The starting design is a 91-residue minibinder that lays two of its three helices against a UPF0223 family protein from Lactobacillaceae.

Target: MKKENNNYEYPIDYDWSTEEITNIIKFYNVIEEAYEGGVDKNKLLSAYNDFRKIVPMKMDQNNLSKRFETESGYSIYKVIKAAQGATIEYIKF

Starting design: MKLKIYAPLIESLFKQILLEFLKIISIVKDKNPELKKKIKKAINEAVDFYTDNRHKYPSDEDFAEKLMEVLEKLLKELEELFEEVEKKLKQ

The two are predicted to dock like this:
């Protein structure tokens, strides 16, 4: 039996604008890609930049990341840290 | 003859439809992996269209016209997914 993460849902603030919601969903998608097949470093860091504009406070970023990891098993922190330190253009977990 | 497009209303509807897909993902979870994949594919295609194209049209109305086409596709996919969920509840 293998192993997909059992359950997850995207943590969303429903008061966000349409543009904010689409960029947040895109960010969660690139984190999943990093775990599930690999993702381009520049695509990942660009989505992270947009995420930080939407969620500028570190405490709020940490809250969302914890909720996302609880549901998906994927660590946004580890993916972003790997991308920021990478010397290659591809991030895969 | 085309209907006049109200760009802010179309963008608001797009947001609402995306949120409905996310709610369906939460209900499906890992009970139906193929359905979950279909939902994620629909979301990702729509999100990629929006983020890639939001600022590439001469006016908000021109973008909204194309976004309406994406919405029509999403609504059809949502209807099909709802029918599929109902069918499985009968099993």
């Amino acid at each position: 039996m293998k192993k997909e993460n059992n359950n997850y849902e995207y943590p969303i603030d429903y008061d966000w604008s349409t543009e904010e919601i689409t960029n947040i969903i895109k960010f969660y998608n690139v984190i999943e890609e990093a775990y599930e097949g690999g993702v381009d470093k520049n695509k990942l860091l660009s989505a992270y930049n947009d995420f930080r504009k939407i969620v500028p406070m570190k405490m709020d970023q940490n809250n969302l990341s914890k909720r996302f990891e609880t549901e998906s098993g994927y660590s946004i922190y580890k993916v972003i840290k790997a991308a920021q330190g990478a010397t290659i253009e591809y991030i895969k977990f | 003859m085309k209907l006049k497009i109200y760009a802010p209303l179309i963008e608001s509807l797009f947001k609402q439809i995306l949120l409905e897909f996310l709610k369906i993902i939460s209900i499906v979870k890992d009970k139906n992996p193929e359905l979950k994949k279909k939902i994620k594919k629909a979301i990702n295609e729509a999100v990629d269209f929006y983020t890639d194209n939001r600022h590439k049209y001469p006016s908000d109305e021109d973008f909204a016209e194309k976004l309406m086409e994406v919405l029509e596709k999403l609504l059809k996919e949502l209807e099909e997914l709802f029918e599929e969920v109902e069918k499985k509840l009968k099993q």

Binder helix 1 sets Phe14, Leu18, Leu19 and Leu22 against a largely nonpolar patch formed by target Tyr10, Ile12, Tyr14, Thr22 and Ile25. Binder helix 2 follows a target helix from Thr18 to Glu32, mixing packing with polar bonds. All structures and binding effects here are computed predictions, not laboratory findings.

Each variant makes several swaps in the baseline, the best binder so far. Its swaps are kept only if it comes out ahead.

What happens with Lys40→Tyr, Tyr50→Arg and Asp52→Arg? Binder Lys40 forms a salt bridge with target Glu32, Tyr50 packs against target Thr18, Glu19 and Thr22, and Asp52 grazes target Lys26. Predicted binding is far weaker. The variant finds no reliable placement, so its contacts cannot be read. Giving up a charge pair and an aromatic contact together may be too costly.

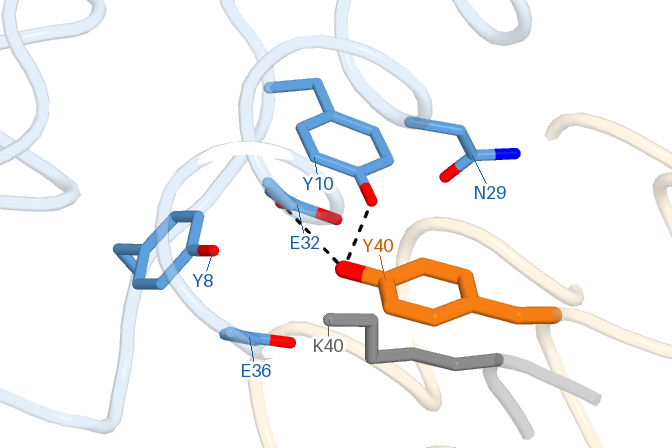
Lys40→Tyr near target Tyr10, Asn29, Glu32 and Glu36, with the old side chain gray, the new one orange and target residues blue. Only one of the repeated predictions is pictured each time, with dashes for its possible hydrogen bonds; the text goes by what most predictions agree on, which may be fewer bonds.

How do Ser26→Thr, Asp30→Glu and Tyr50→Gln fare? Binder Ser26 brushes target Glu9, Asp30 has no lasting contact, and Tyr50 covers target Thr18, Glu19 and Thr22. The variant comes out behind in the prediction. Binder Thr26 gains contacts with target Tyr8 and the Glu9 backbone, but Gln50 reaches only target Thr22, and binder His55 loses its hydrogen bond to target Glu19. The lost coverage may outweigh the gain.

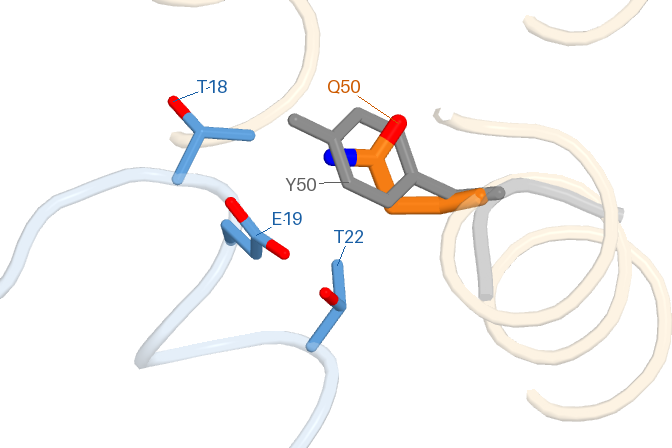
Tyr50→Gln beside target Thr18, Glu19 and Thr22.

What about Ile43→Met, Val47→Tyr and Arg54→Phe? Binder Val47 nestles among target Thr22, Ile25 and Lys26, while Ile43 and Arg54 just reach target Ile25 and Glu19, respectively. This variant is predicted to bind much worse. Binder Met43 packs on target Ile25, but Tyr47 keeps only target Thr22, and hydrogen bonds to target Thr18 and Asn29 disappear. A ring may be too bulky for the valine's place, shifting the binder.

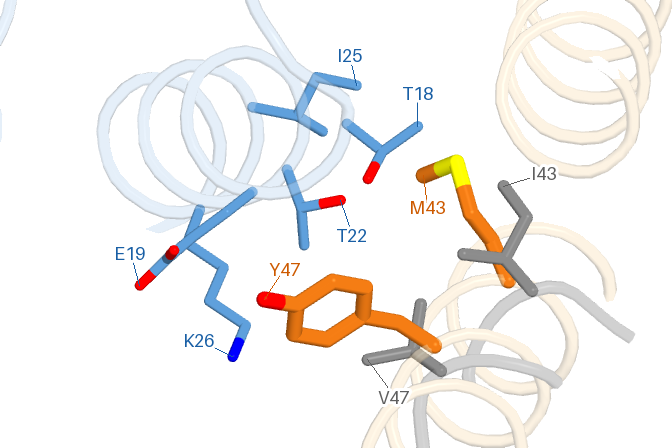
Val47→Tyr and Ile43→Met near target Thr22, Ile25 and Lys26, with the old binder laid onto the new pose.

Where do Glu11→Tyr, Lys40→Asn and Val47→Thr lead? Binder Glu11 bonds through its backbone to target Thr18, Lys40 pairs with target Glu32, and Val47 touches target Thr22, Ile25 and Lys26. The result underperforms in silico. The backbone bond survives, but binder Asn40 has no steady partner and Thr47 loses target Ile25. Shortening the lysine and making the valine polar are both plausible costs.

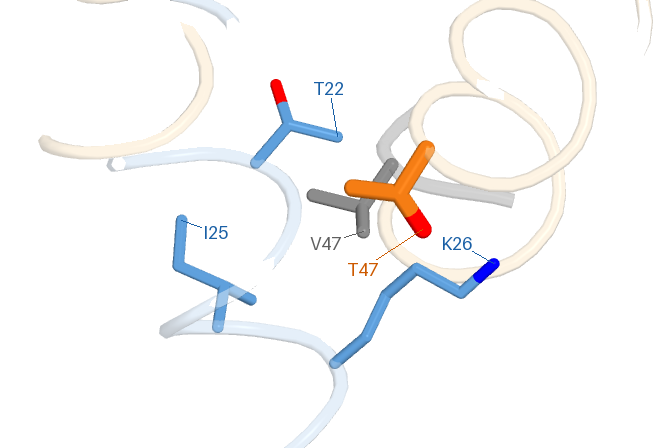
Val47→Thr among target Thr22, Ile25 and Lys26.

Suppose Val47→Thr comes with Asn44→Asp and Tyr50→Arg? Binder Asn44 packs against and hydrogen-bonds to target Asn29, while Val47 and Tyr50 flank target Thr22. Predicted binding is weaker. Binder Asp44 keeps the bond and Thr47 keeps the valine's partners, but Arg50 misses target Glu19. Binder Thr51 and His55 also lose their hold, suggesting that this end of helix 2 sits less snugly.

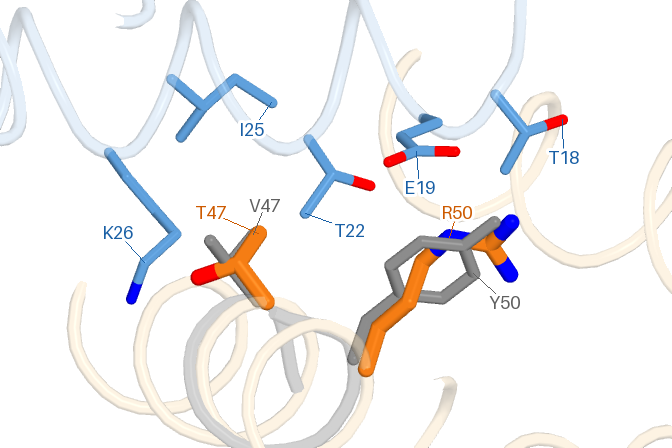
Val47→Thr and Tyr50→Arg along target Thr18, Glu19, Thr22, Ile25 and Lys26.

What do Leu19→Met, Tyr50→Thr and Asp52→Met do? Binder Leu19 rests on target Tyr14, Tyr50 spans target Thr18, Glu19 and Thr22, and Asp52 skims target Lys26. The prediction puts this variant behind. Binder Met19 extends to target Ile12 and Ile21, but Thr50 holds only target Thr22, and bonds to target Thr18 and Glu19 vanish. Threonine is probably too short to stand in for the ring.

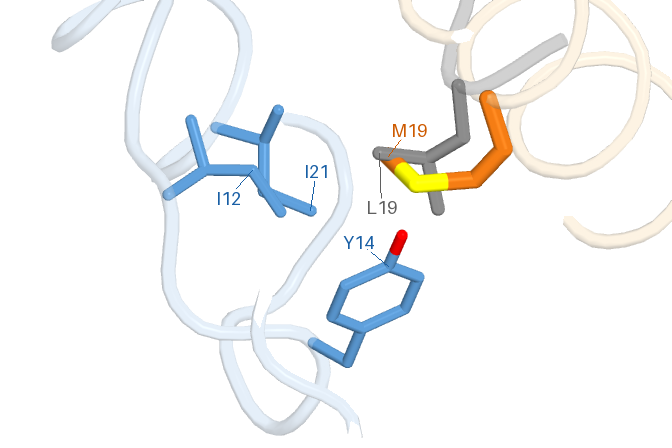
Leu19→Met beside target Ile12, Tyr14 and Ile21.

How does the design take Lys15→Gln, Ser26→Ala and Asp48→Ser? Binder Lys15 hydrogen-bonds to the backbone of target Tyr14 and Trp16 and packs on target Thr18 and Ile21. Binder Ser26 and Asp48 make only glancing contacts. Predicted binding is about the same. Binder Gln15 keeps the packing and bonds to target Thr18 instead, so one set of polar contacts may replace another.

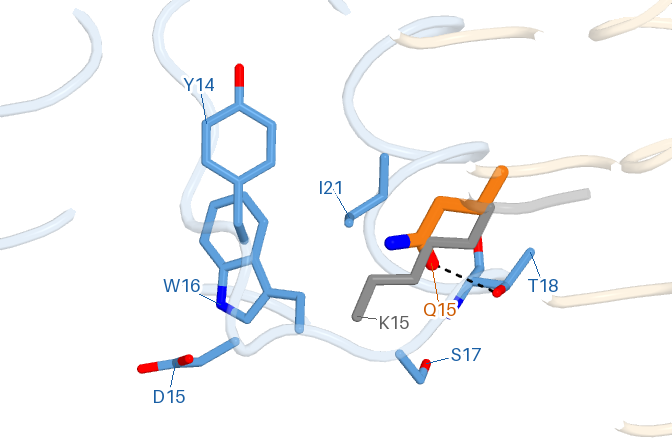
Lys15→Gln near target Tyr14, Trp16, Thr18 and Ile21.

What follows from Asp30→Gln, Asn44→Tyr and Glu72→Lys? Of these binder residues, only Asn44 engages the target, at Asn29. The variant draws level in silico. Binder Tyr44 packs on target Asn29 without the hydrogen bond, and binder Asp48 gains a salt bridge to target Lys26. The loss and gain may roughly cancel.

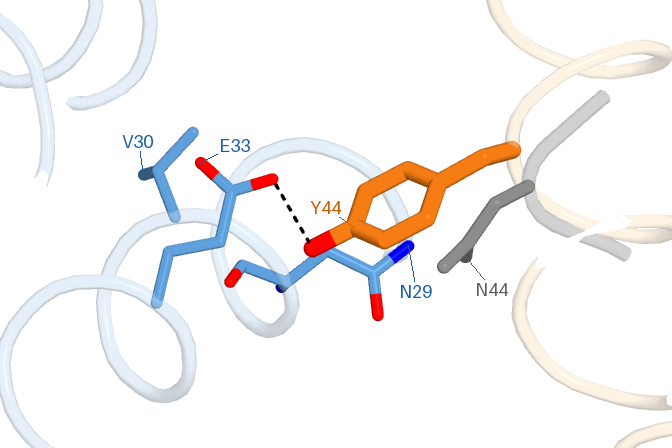
Asn44→Tyr beside target Asn29, Val30 and Glu33.

And Ile25→Phe, Asp30→Leu and Arg54→Asn? Binder Ile25 and Asp30 have no steady target partner, and Arg54 grazes target Glu19. The design is predicted to bind worse. Binder Asn54 gains a hydrogen bond to target Glu19, while the other new residues stay clear. The contacts do not explain the decline, though losing a positive charge near that glutamate could matter.

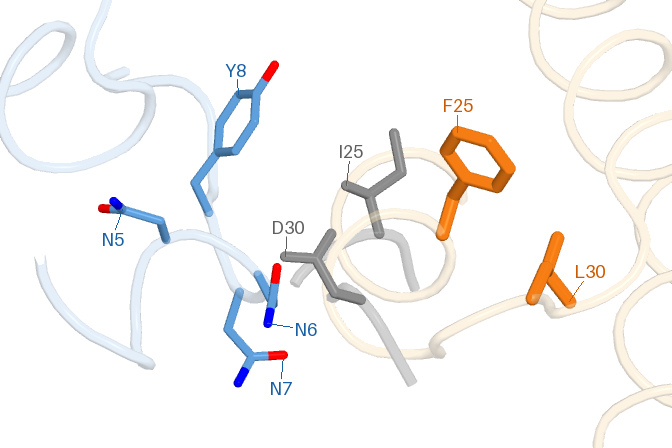
Ile25→Phe and Asp30→Leu with target Asn5, Asn6, Asn7 and Tyr8.

What comes of Glu11→Asp, Ile25→Leu and Tyr50→Arg? Binder Glu11 bonds to target Thr18, Ile25 makes no lasting contact, and Tyr50 lies across target Thr18, Glu19 and Thr22. Predicted binding hardly changes. Binder Asp11 bonds to target Thr18, Leu25 reaches target Glu9 and Tyr10, and Arg50 packs on target Thr18 and Glu19. The new helix 1 packing may offset lost contact with target Thr22 and the lost bond from binder His55.

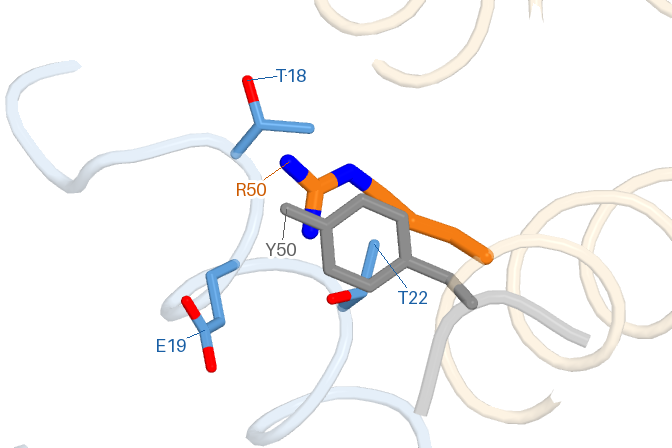
Tyr50→Arg beside target Thr18, Glu19 and Thr22.

How about Asp30→Thr, Lys40→Asn and Arg54→His? Binder Asp30 is free of the target, Lys40 pairs with target Glu32, and Arg54 brushes target Glu19. This combination falls behind in the prediction. Neither binder Asn40 nor His54 holds a partner, and His55 lets go of target Glu19. Removing positive charges beside an acidic surface is a likely cause.

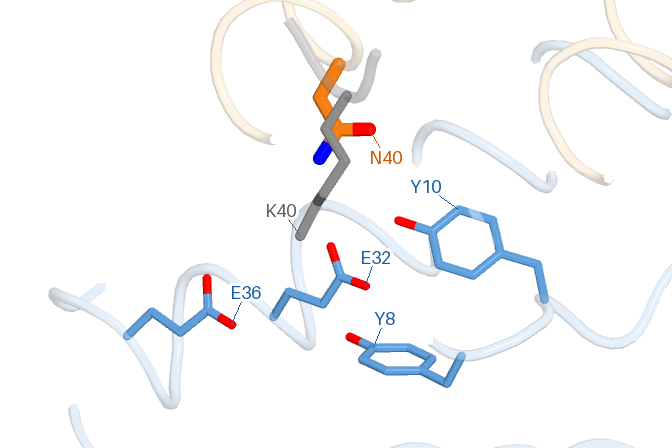
Lys40→Asn near target Tyr10, Glu32 and Glu36.

What is the effect of Glu11→His, Leu22→Phe and Asp30→Tyr? Binder Leu22 fits among target Tyr10, Ile12 and Ile25, Glu11 bonds to target Thr18, and Asp30 has no partner. Predicted binding weakens. Binder His11 keeps the backbone bond and adds packing, but Phe22 loses target Ile12. A flat ring may fit this patch less well than branched leucine.

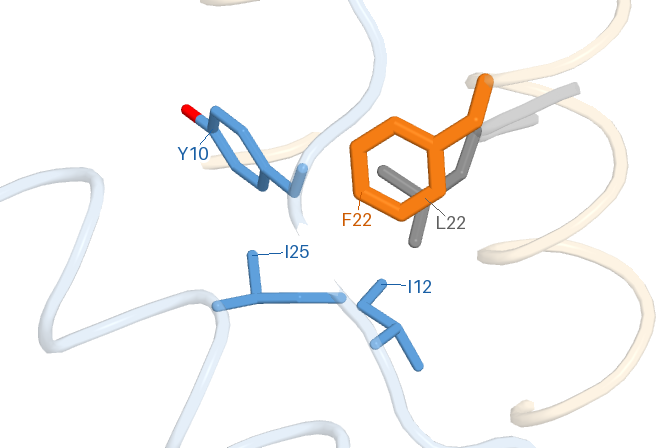
Leu22→Phe among target Tyr10, Ile12 and Ile25.

Where do Leu22→Asn, Lys36→Ser and Tyr50→Leu leave the design? Binder Leu22 and Tyr50 pack around target Ile25 and Thr22, respectively, while Lys36 has no steady contact. The variant underperforms badly in silico. Binder Asn22 bonds to the target Tyr10 backbone and Ser36 to target Asn7, but Asn22 leaves both target isoleucines and Leu50 retains only target Thr22. The new hydrogen bonds apparently cannot repay the lost packing.

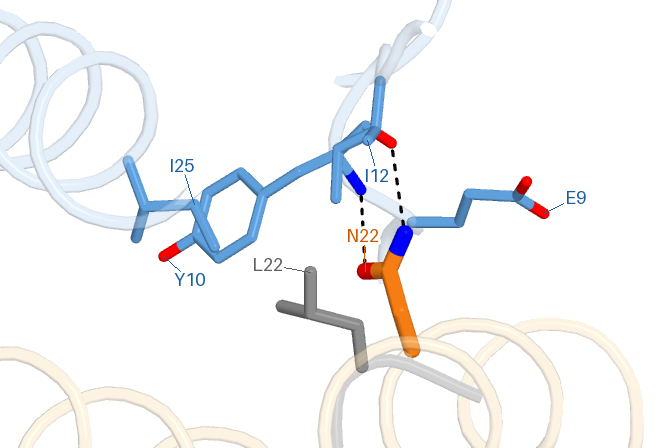
Leu22→Asn near target Glu9, Tyr10, Ile12 and Ile25.

What do Phe14→Tyr, Asp30→Met and Arg54→His bring? Binder Phe14 packs on target Thr22, Asp30 stands clear, and Arg54 skims target Glu19. Predicted binding is much weaker. Yet the binder's new Tyr14 adds packing on target Thr18 and a hydrogen bond to target Thr22, so the contacts give no clear explanation. Burying a hydroxyl or losing the arginine's charge might be responsible.

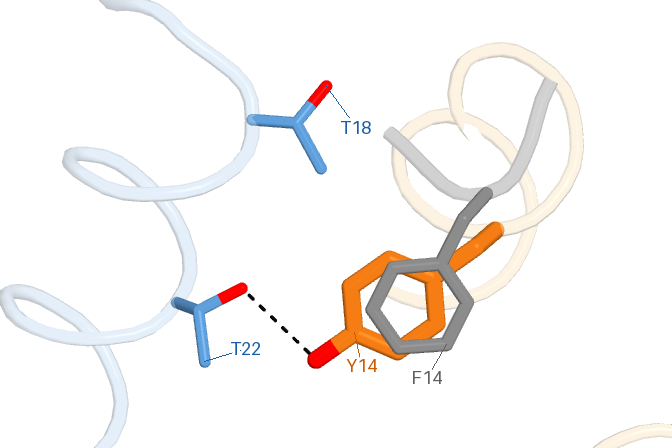
Phe14→Tyr against target Thr18 and Thr22.

How do Glu11→Ser, Lys40→Gln and Tyr50→Phe compare? Binder Glu11 bonds to target Thr18, Lys40 pairs with target Glu32, and Tyr50 covers target Thr18, Glu19 and Thr22. They come out behind in the prediction. Binder Ser11 adds a bond to target Thr18 and Phe50 keeps the tyrosine's packing, though His55 loses target Glu19. Binder Gln40 bonds to target Tyr10 and Asn29, perhaps a poor trade for the salt bridge.

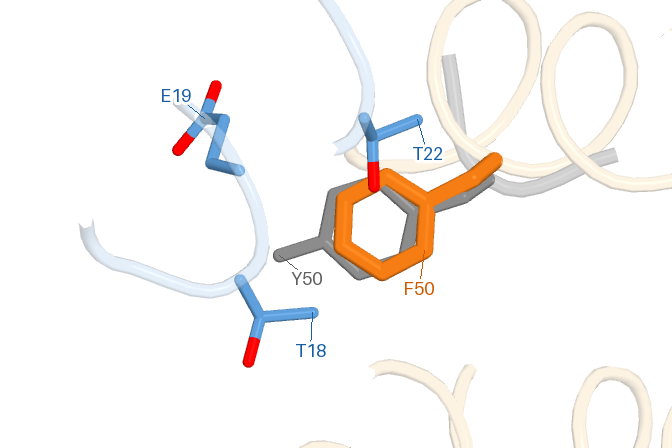
Tyr50→Phe beside target Thr18, Glu19 and Thr22.

What happens with Ser26→Ala, Lys29→Arg and Ile43→Gln? Binder Ser26 and Ile43 lightly touch target Glu9 and Ile25, respectively, and Lys29 has no steady partner. This variant is predicted to bind better, and all three swaps enter the baseline. Binder Ala26 packs on target Tyr8 and Tyr10, Arg29 on target Tyr8 with a bond to the Asn6 backbone, and Gln43 on target Ile25. Binder Lys36 also pairs with target Glu36. The wider footprint probably helps, but no swap earns sole credit, and Ala26 appeared earlier without a net gain.

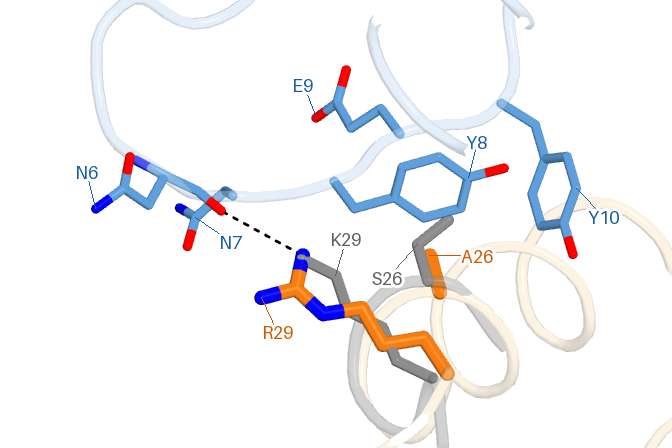
Ser26→Ala and Lys29→Arg beside target Asn6, Tyr8 and Tyr10, with the old binder laid onto the new pose.

How does this baseline respond to Lys36→Tyr, His55→Lys and Tyr57→Trp? Binder Lys36 pairs with target Glu36, His55 bonds to target Glu19, and Tyr57 has no partner. The prediction is essentially unchanged. Binder Tyr36 hydrogen-bonds to target Glu36, Lys55 forms a salt bridge with target Glu19, and Arg29 reaches target Tyr10, Glu32 and Glu36. The acidic residues stay partnered either way, which may explain the tie.

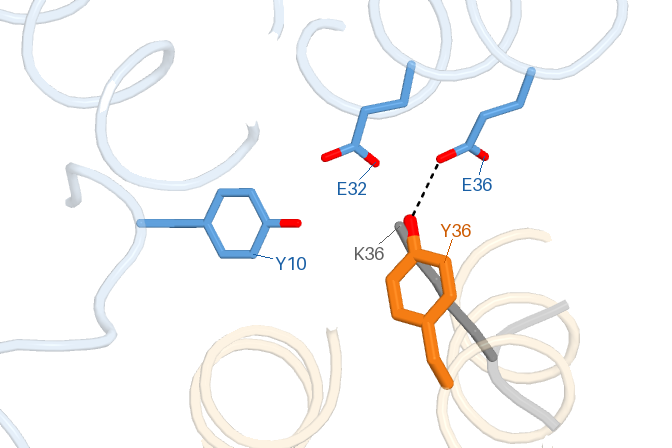
Lys36→Tyr near target Tyr10, Glu32 and Glu36.

What about Asp30→Gln, Ile39→Leu and Asn44→Tyr? Binder Asn44 hydrogen-bonds to target Asn29, and the other two make no steady contact. The variant outperforms the baseline in silico and replaces it. Binder Tyr44 packs on target Asn29 and Glu33 and bonds to Glu32. Binder Gln43 takes over the bond to target Asn29, and Asp48 pairs with target Lys26, although helix 1 sheds some packing. Gln30 and Tyr44 only drew level earlier, so the gain may depend on binder neighbours such as Gln43 or Leu39.

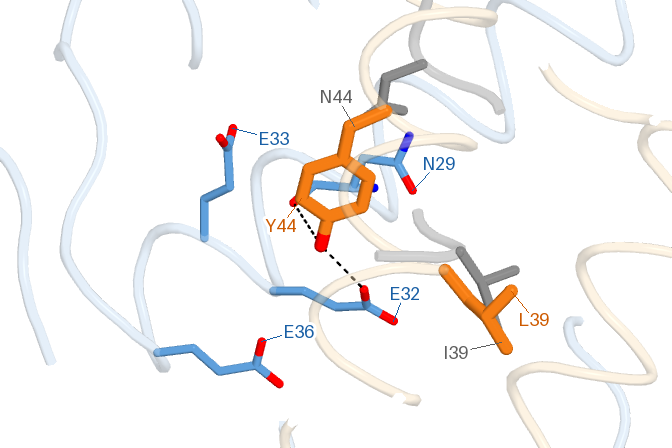
Asn44→Tyr and Ile39→Leu near target Asn29, Glu32, Glu33 and Glu36.

What do Ala46→Val, Glu65→Lys and Lys90→Ala change? None of these binder residues has a steady target contact. Predicted binding stays about level, and the baseline stands. The replacements also stay off the target, which probably explains the lack of effect despite a little added packing on helix 1.

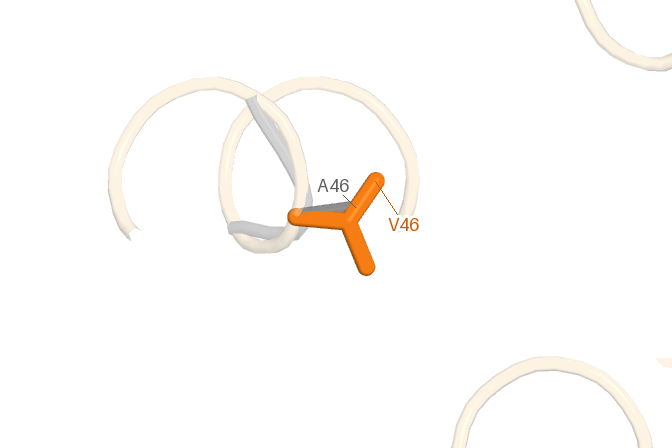
Ala46→Val, with no target residue close enough to be drawn.

The best design overall carries Ser26→Ala, Lys29→Arg, Asp30→Gln, Ile39→Leu, Ile43→Gln and Asn44→Tyr. It is predicted to bind far better than the start, with a confidently modelled interface, although binder Ala26 and Arg29 are no longer among its steady contacts.

Final design: MKLKIYAPLIESLFKQILLEFLKIIAIVRQKNPELKKKLKKAQYEAVDFYTDNRHKYPSDEDFAEKLMEVLEKLLKELEELFEEVEKKLKQ

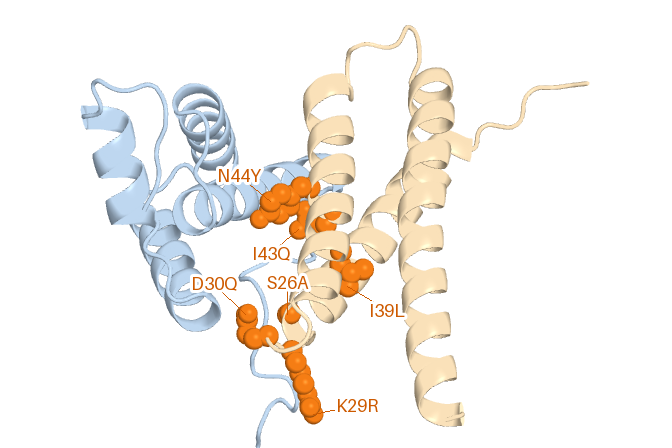
The whole final complex, with the target pale blue, the binder pale orange and side chains that differ from the start as orange spheres.

The predictions favor a nonpolar core on helix 1: binder Phe14 against target Thr22, and leucines at 18, 19 and 22 against target Tyr10, Ile12, Tyr14, Ile21 and Ile25. Beside it, binder position 15 suits a long polar side chain, while position 11 bonds to target Thr18 with varied residues. On helix 2, they favor compact, nonpolar Val47 and the broad ring of Tyr50 around target Thr22.

Around this core, the predictions favor matched polar partners: binder Lys40 for target Glu32 and Glu36, Gln43 and Tyr44 around target Asn29, Asp48 and Thr51 for target Lys26, and histidine or lysine at 55 for target Glu19. Since swaps came in groups, the cautions are inferences. Avoid rings or polar groups at binder positions 22 and 47, a hydroxyl on Phe14, smaller side chains at 50, and loss of positive charge at 40 or 54.